Biochemist: What is the target, and where does the binder sit?

Structural biologist: It is a phosphopantetheine-binding protein from an unclassified Streptomyces, possibly just one domain of it. A nanobody is modelled against a patch of helices and adjoining loops that mixes hydrophobic and charged side chains. Every effect described here rests on how a predicted interface is rated, so structures and outcomes alike are computed, not measured.

Biochemist: The target sequence is MSETLSRGPKAGSTEEVQQLTLEWVAELLEDPQAGPDDNFLDLGGHSMLALQLSQRAKDRFGAEYDIKVLFEGSIAEAGADLAARTTIS

The starting nanobody is QVQLVESGGGSAQPGGSLRLSCAVSGSTENIIVSGWFRQAPGKQRELVARIMSGSGKTNYADSVKGRFTISRDNGWNTVYLQSNSLKPEDSAVYYCNVIQLITDENGVEDYWGQGTQVTVSS

Co-folded model of the target and the binder:
Amino acid sequence: MSETLSRGPKAGSTEEVQQLTLEWVAELLEDPQAGPDDNFLDLGGHSMLALQLSQRAKDRFGAEYDIKVLFEGSIAEAGADLAARTTIS
Amino acid sequence: QVQLVESGGGSAQPGGSLRLSCAVSGSTENIIVSGWFRQAPGKQRELVARIMSGSGKTNYADSVKGRFTISRDNGWNTVYLQSNSLKPEDSAVYYCNVIQLITDENGVEDYWGQGTQVTVSS
């Protein structure tokens, strides 16, 4: 049965998206102390890691982070912004 | 497409000041972050200061807070680091960095200068 297309990226709840965002940031930066109120760039993030983070989001949820939000806001804000865009589709 | 040229480095006494400049040229549309990093021998490159082009919000490493100030000129093509109350620990190569948002709104490109040496005598 052709279930592959029906099992593509899925919208996530805001809480789920924020939790995965935090986990991915912690993994990519190798900083298990990363928290939801931290800023990606302040923790040592940079453009290549931002693109890797967005690729994970695209693969899982079918949407990318807004880079301005990711760079200027908290990890929680970046996740919430992503979640809002996935529920619109 | 973006070129960065640092200047203003050199030698200073402890307690002295230097003003670093980074001239930004080329295709400078959509530069969203500008900053200064530094790298001392045997250490990893670390953030010193950054400034957001839109909001003007700044951020500083704890080791330089209250002593260093990042700014941009009114023409938006030069980024400065005013480095006051210099310490021997501030000795490093200082690099200018900008982040440009690329077409289709979510691509990014980093640009780096070649670096300028700051040496504070002990």

Numbering is sequential along each chain, without an antibody scheme. The first candidate combines p.Arg50Phe, p.Asn106Glu and p.Asp110Thr. What do the old residues touch?

Structural biologist: Binder Arg50, in CDR2, contacts target Leu41 and forms a salt bridge with target Asp42. In CDR3, Asn106 hydrogen-bonds to target Glu64 and the backbone of Tyr65 and Ile67, and Asp110 to target Ser47. The candidate is predicted to bind much more weakly, with no reliable placement on the target. Replacing several polar anchors at once may be responsible. The starting design remains the parent, the best so far on which substitutions are made.

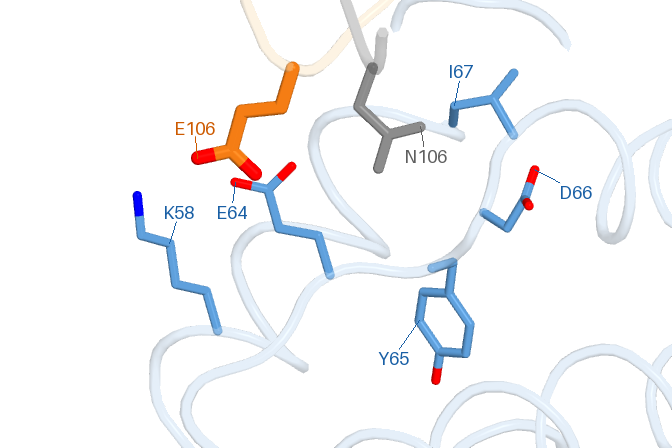
Substitution p.Asn106Glu laid onto the earlier pose near target Glu64, Tyr65 and Ile67, with the old side chain gray, the new one orange and target residues blue. In every panel, a dashed line is a polar contact in that particular model; a bond that most other predictions lack is treated as absent in the text.

Biochemist: What about p.Met52Arg in CDR2?

Structural biologist: Met52 rests against target Leu41 and Glu72. The substitution is predicted to stabilize the complex and is carried forward. Arg52 keeps both contacts, hydrogen-bonds to target Asn39 and the Phe71 backbone, and takes over the Asp42 salt bridge from binder Arg50. The backbones of binder Gly54 and Ser55 gain hydrogen bonds to Glu72, though binder Asn59 and Asn106 each lose a bond. Arginine probably suits this acidic spot because its long stem packs like methionine while its tip adds positive charge.

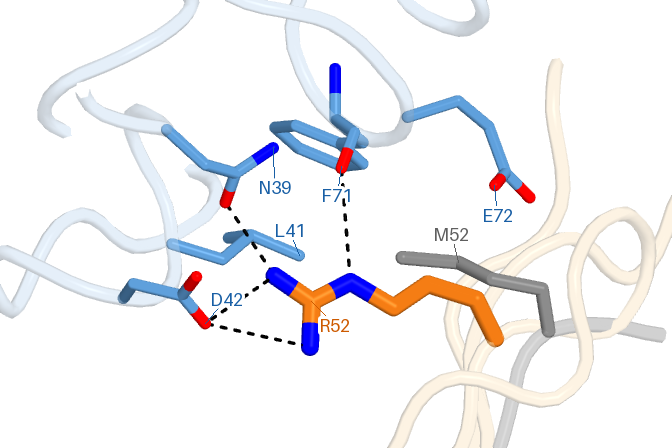
Substitution p.Met52Arg among target Asn39, Leu41, Asp42, Phe71 and Glu72.

Biochemist: And p.Leu101Tyr in CDR3?

Structural biologist: Leu101 lies against target Ile67. This candidate is predicted to bind more weakly than the Arg52 parent. Tyr101 reaches target Lys68 and hydrogen-bonds to Glu72, but the nanobody shifts, separating binder Val33 from target Phe71 and breaking the Gly54 bond to Glu72. In this parent, accommodating the ring seems to cost more than it brings.

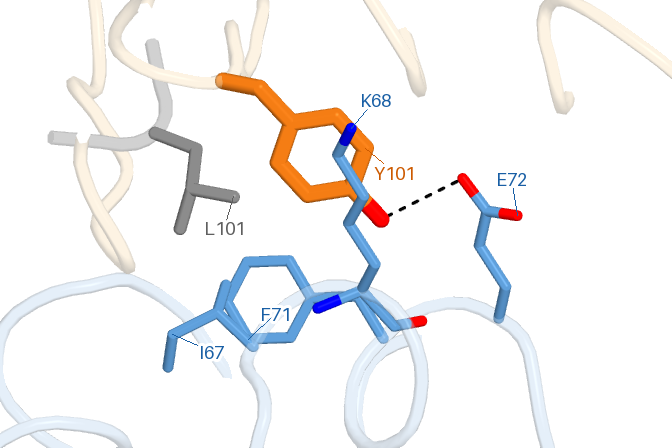
Substitution p.Leu101Tyr beside target Ile67, Lys68, Phe71 and Glu72.

Biochemist: How does p.Ser55His fare?

Structural biologist: Ser55, in CDR2, hydrogen-bonds to target Glu72 through both backbone and side chain. Histidine is predicted to destabilize the complex. It finds no lasting contact, and neighboring Gly54 also lets go of Glu72. A small hydroxyl probably fits this carboxylate better than a ring does.

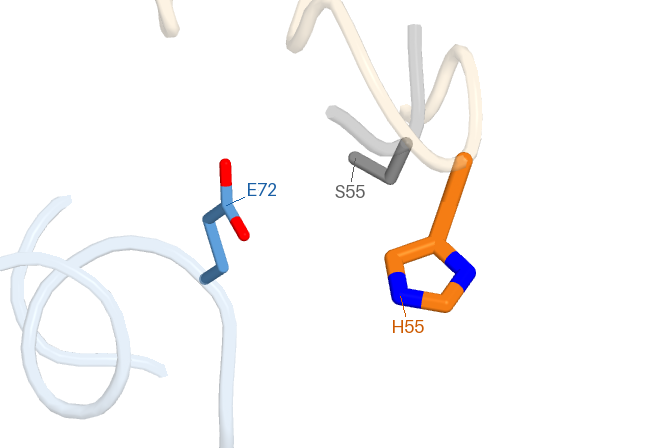
Substitution p.Ser55His near target Glu72.

Biochemist: What about p.Ser55Asp, at the same position?

Structural biologist: It replaces the same serine bonded to Glu72, and the candidate is predicted to bind more weakly. Asp55 holds no contact, and the nanobody moves. Like charges may repel, but histidine also does poorly, so losing serine's hydrogen bonds is the simpler explanation. Ser55 stays.

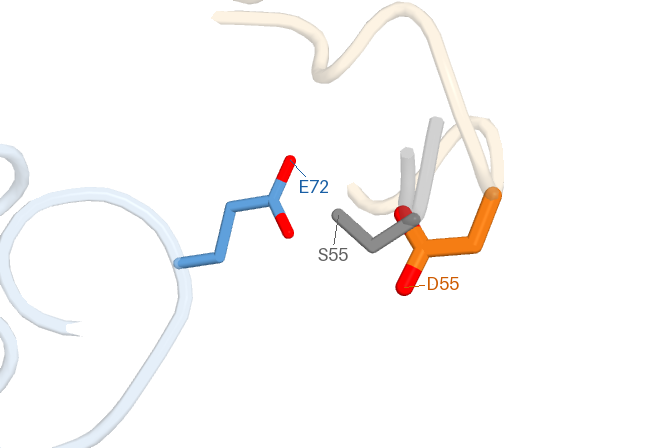
Substitution p.Ser55Asp near target Glu72.

Biochemist: Next come p.Ser53Arg, p.Gly54Lys and p.Gly107Asn together.

Structural biologist: Ser53 grazes target Glu72, the Gly54 backbone bonds to it, and Gly107, in CDR3, only brushes target Leu51. The trio is predicted to destabilize the complex. Neither new basic residue engages the target, Asn107 just skims Ile67, and the Ser55 backbone loses Glu72. Long side chains may disturb the CDR2 turn, though no substitution is isolated.

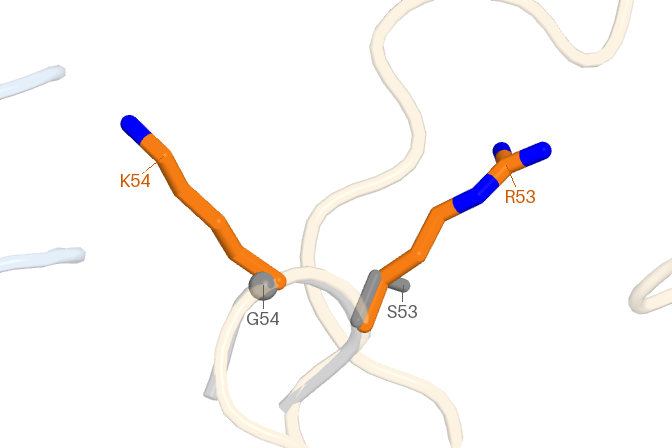
Substitutions p.Gly54Lys and p.Ser53Arg, with the old binder laid onto the new pose and no target residue close enough to draw.

Biochemist: What does p.Asn106Leu do?

Structural biologist: In this parent, Asn106 makes only glancing contact with target Glu64 and Tyr65. Predicted binding is essentially unchanged, so the parent stays. Leu106 settles against Glu64, apparently exchanging one marginal interaction for another.

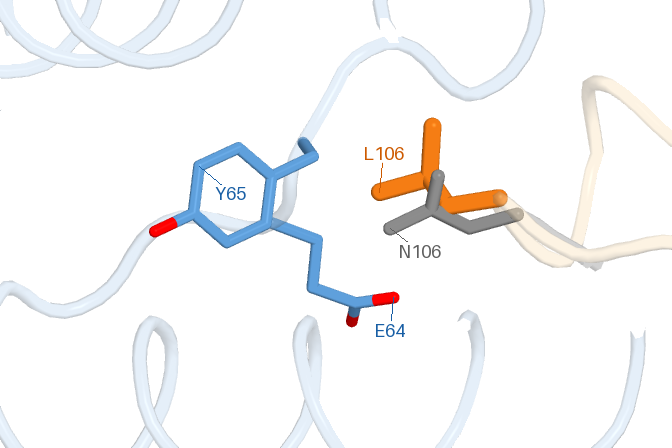
Substitution p.Asn106Leu beside target Glu64 and Tyr65.

Biochemist: And p.Ile99Leu in CDR3?

Structural biologist: Ile99 packs against target Phe71. With leucine, the nanobody is predicted to bind more weakly. Leu99 still meets Phe71, but binder Val33 no longer does, Arg52 leaves target Leu41, and Gly54 loses Glu72. Isoleucine's branch near the backbone may help seat the surrounding loops, so shape appears to matter as well as hydrophobicity.

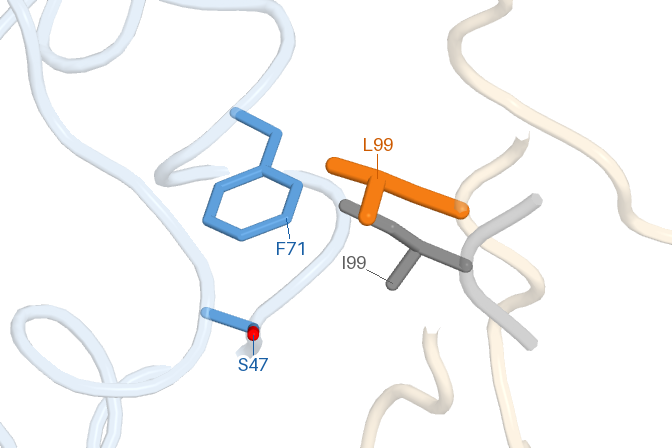
Substitution p.Ile99Leu near target Ser47 and Phe71.

Biochemist: What happens with p.Arg52Val?

Structural biologist: Arg52 spans target Asn39, Leu41, Asp42, Phe71 and Glu72. Valine is predicted to destabilize the complex. It touches only Glu72, and the bonds from binder Gly54 and Ser55 to that residue disappear. Like methionine, it lacks the charged tip that seems to tie this region together.

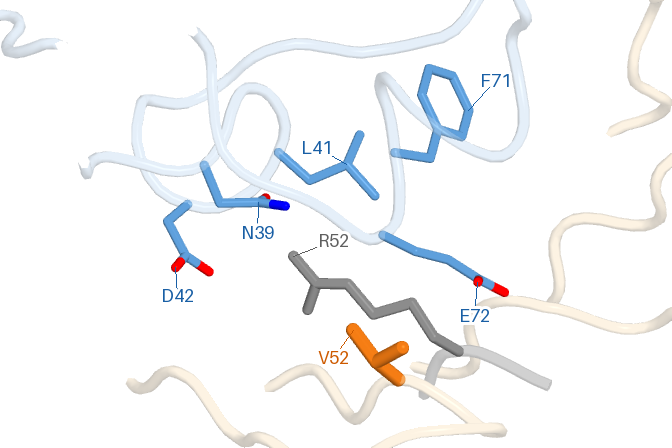
Substitution p.Arg52Val among target Asn39, Leu41, Asp42, Phe71 and Glu72.

Biochemist: How about p.Val33Met with p.Ser53Tyr?

Structural biologist: Val33, in CDR1, touches target Leu41 and Phe71, while Ser53 lies at the edge of Glu72. The pair is predicted to bind more weakly. Met33 retains only Leu41, Tyr53 has no stable partner, and binder Arg52 moves off Leu41 and Glu72 toward Asn39 and Asp42. Added bulk at either position could be the cause.

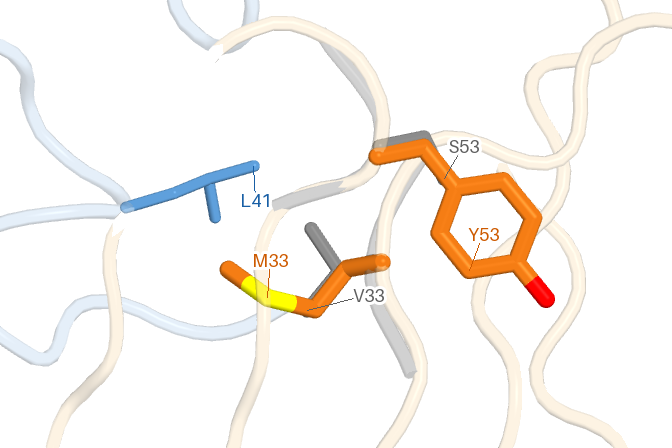
Substitutions p.Val33Met and p.Ser53Tyr near target Leu41, with the old binder laid onto the new pose.

Biochemist: And p.Gly54Asn with p.Asn106Asp?

Structural biologist: Gly54 supplies its backbone bond to target Glu72, and Asn106 sits loosely by Glu64 and Tyr65. Together the substitutions are predicted to destabilize the complex severely, leaving no trustworthy pose. The turn may need glycine, or target Glu64 and Asp66 may repel an acid at 106, as they might the earlier glutamate. Both ideas remain inferences.

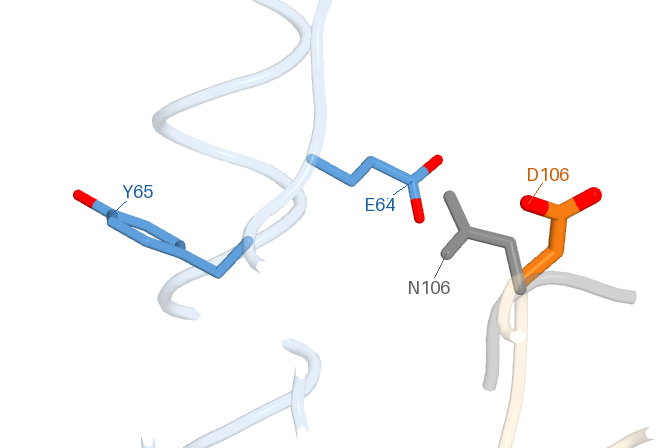
Substitution p.Asn106Asp laid onto the earlier pose beside target Glu64 and Tyr65.

Biochemist: What about p.Leu101Phe?

Structural biologist: The parent still has Leu101 on target Ile67. This candidate is predicted to bind far more weakly. Phe101 touches Ile67 and Lys68, but binder Val33, Arg52 and Gly54 lose their respective contacts with Phe71, Leu41 and Glu72. Again a ring seems to unsettle this parent, now without a hydroxyl to compensate, though the contacts hardly explain so large a drop.

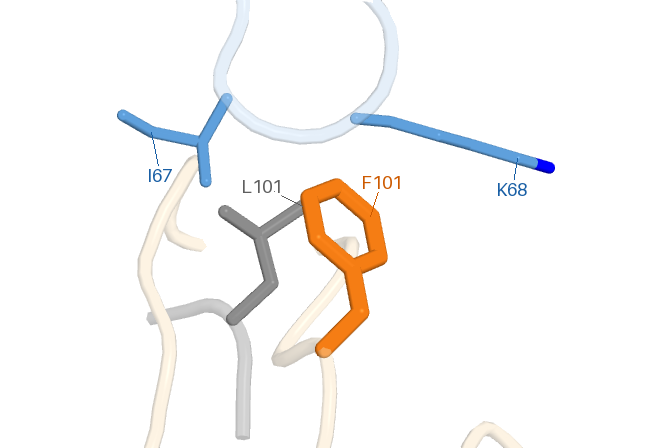
Substitution p.Leu101Phe beside target Ile67 and Lys68.

Biochemist: Next are p.Glu29Asp, p.Ile32Leu and p.Ser53Thr.

Structural biologist: In CDR1, Glu29 has no regular partner and Ile32 rests on target Phe71, while Ser53 grazes Glu72. The candidate is predicted to bind about as tightly as the parent and is not kept. Leu32 extends its contacts to target Ile67 and Lys68, and Asp29 and Thr53 behave like their predecessors. These conservative changes seem tolerated, although opposing effects could cancel.

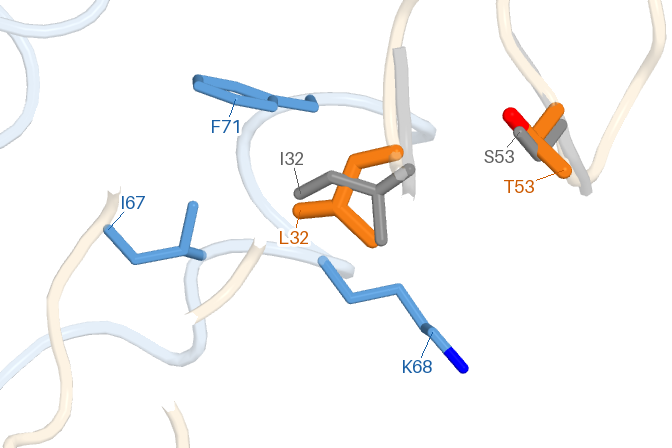
Substitutions p.Ile32Leu and p.Ser53Thr, with target Ile67, Lys68 and Phe71.

Biochemist: What do p.Gly54Arg and p.Asn59Arg do together?

Structural biologist: Gly54 bonds to target Glu72, and Asn59, also in CDR2, lightly touches Leu41 and Asp42. The combination is predicted to destabilize the complex. Arg54 forms a salt bridge with Glu72 and Arg59 bonds to the Asp42 backbone, yet the pose moves, and binder Val33, Arg52 and Ser55 lose contacts. Complementary charge apparently does not make up for the disturbed fit.

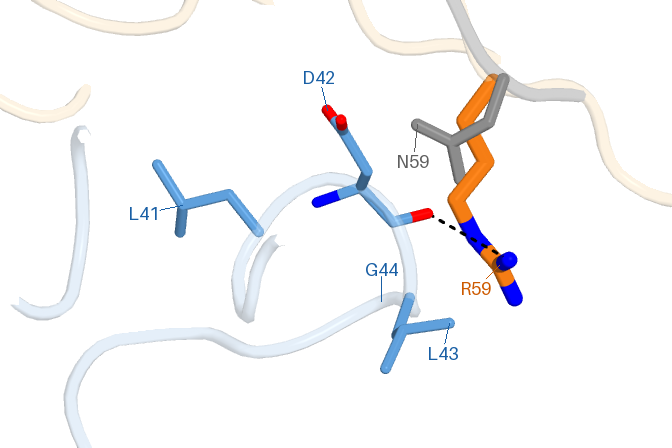
Substitution p.Asn59Arg near target Leu41 and Asp42, with the old binder laid onto the new pose.

Biochemist: And p.Ile32Leu paired with p.Gly107Thr?

Structural biologist: Ile32 contacts target Phe71, and Gly107 brushes Leu51. This candidate is predicted to bind more tightly and becomes the parent. Leu32 again covers Ile67, Lys68 and Phe71, while Thr107 lightly touches Leu51 and Ile67. Fuller packing around Ile67 may help, but Leu32 brings no net gain in its earlier combination, and neither substitution appears alone.

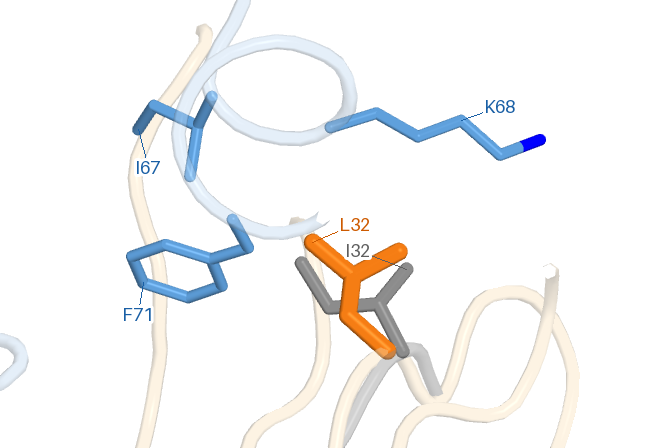
Substitution p.Ile32Leu against target Ile67, Lys68 and Phe71.

Biochemist: What about p.Thr28Ile, p.Leu101Tyr and p.Asn106Leu on that parent?

Structural biologist: Thr28, in CDR1, makes no consistent contact. Leu101 lies on target Ile67, and Asn106 here bonds to Glu64 and the Tyr65 backbone. The set is predicted to stabilize the complex and is kept. Ile28 remains free of the target. Tyr101 now hydrogen-bonds to target Asp66 and packs against it and Lys68, while Leu106 touches Asp66 and pairs backbone to backbone with Ile67. Binder Asn59 regains its bond to Asp42, although Leu32 leaves Ile67 and Phe71, and Arg52 leaves Glu72. Singly, on the earlier parent, Tyr101 is unfavorable and Leu106 neutral, so the new surroundings probably matter, and no one substitution earns the credit.

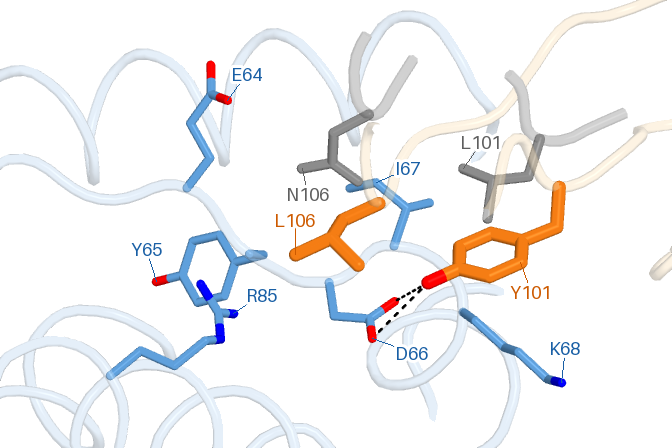
Substitutions p.Asn106Leu and p.Leu101Tyr near target Glu64, Asp66, Ile67 and Lys68.

Biochemist: Which design is best overall?

Structural biologist: That last candidate, carrying p.Thr28Ile, p.Ile32Leu, p.Met52Arg, p.Leu101Tyr, p.Asn106Leu and p.Gly107Thr. It is predicted to bind much more tightly than the start, with a confidently modelled interface.

Its sequence is QVQLVESGGGSAQPGGSLRLSCAVSGSIENILVSGWFRQAPGKQRELVARIRSGSGKTNYADSVKGRFTISRDNGWNTVYLQSNSLKPEDSAVYYCNVIQYITDELTVEDYWGQGTQVTVSS

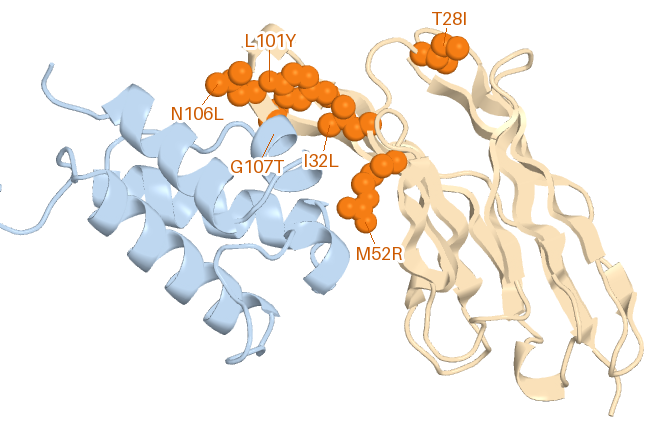
The whole final complex, with the target pale blue, the binder pale orange and side chains that differ from the start as orange spheres.

Biochemist: So what does this target want from a binder?

Structural biologist: Around target Leu41 and Asp42, the predictions favor long basic side chains and hydrogen-bond donors: binder Arg52 most clearly, supported by Arg50, Lys57 and Asn59. Target Phe71 and Ile67 suit branched hydrophobic residues, Ile99 and Val108, while binder Asp110 bonds to target Ser47. Along target Asp66 to Lys68, the favored arrangement is Tyr101 with Leu106, in a background containing Leu32 and Thr107.

The predictions also favor small residues at binder positions 53 to 55, since losing the Gly54 backbone bond to target Glu72 recurs among the candidates expected to bind more weakly. They argue against shortening Arg52, replacing Ser55 with histidine or aspartate, swapping Ile99 for leucine, or adding a ring at 101 on its own. Acids at 106 and replacements of Gly54 are suspect too, though seen only in combinations.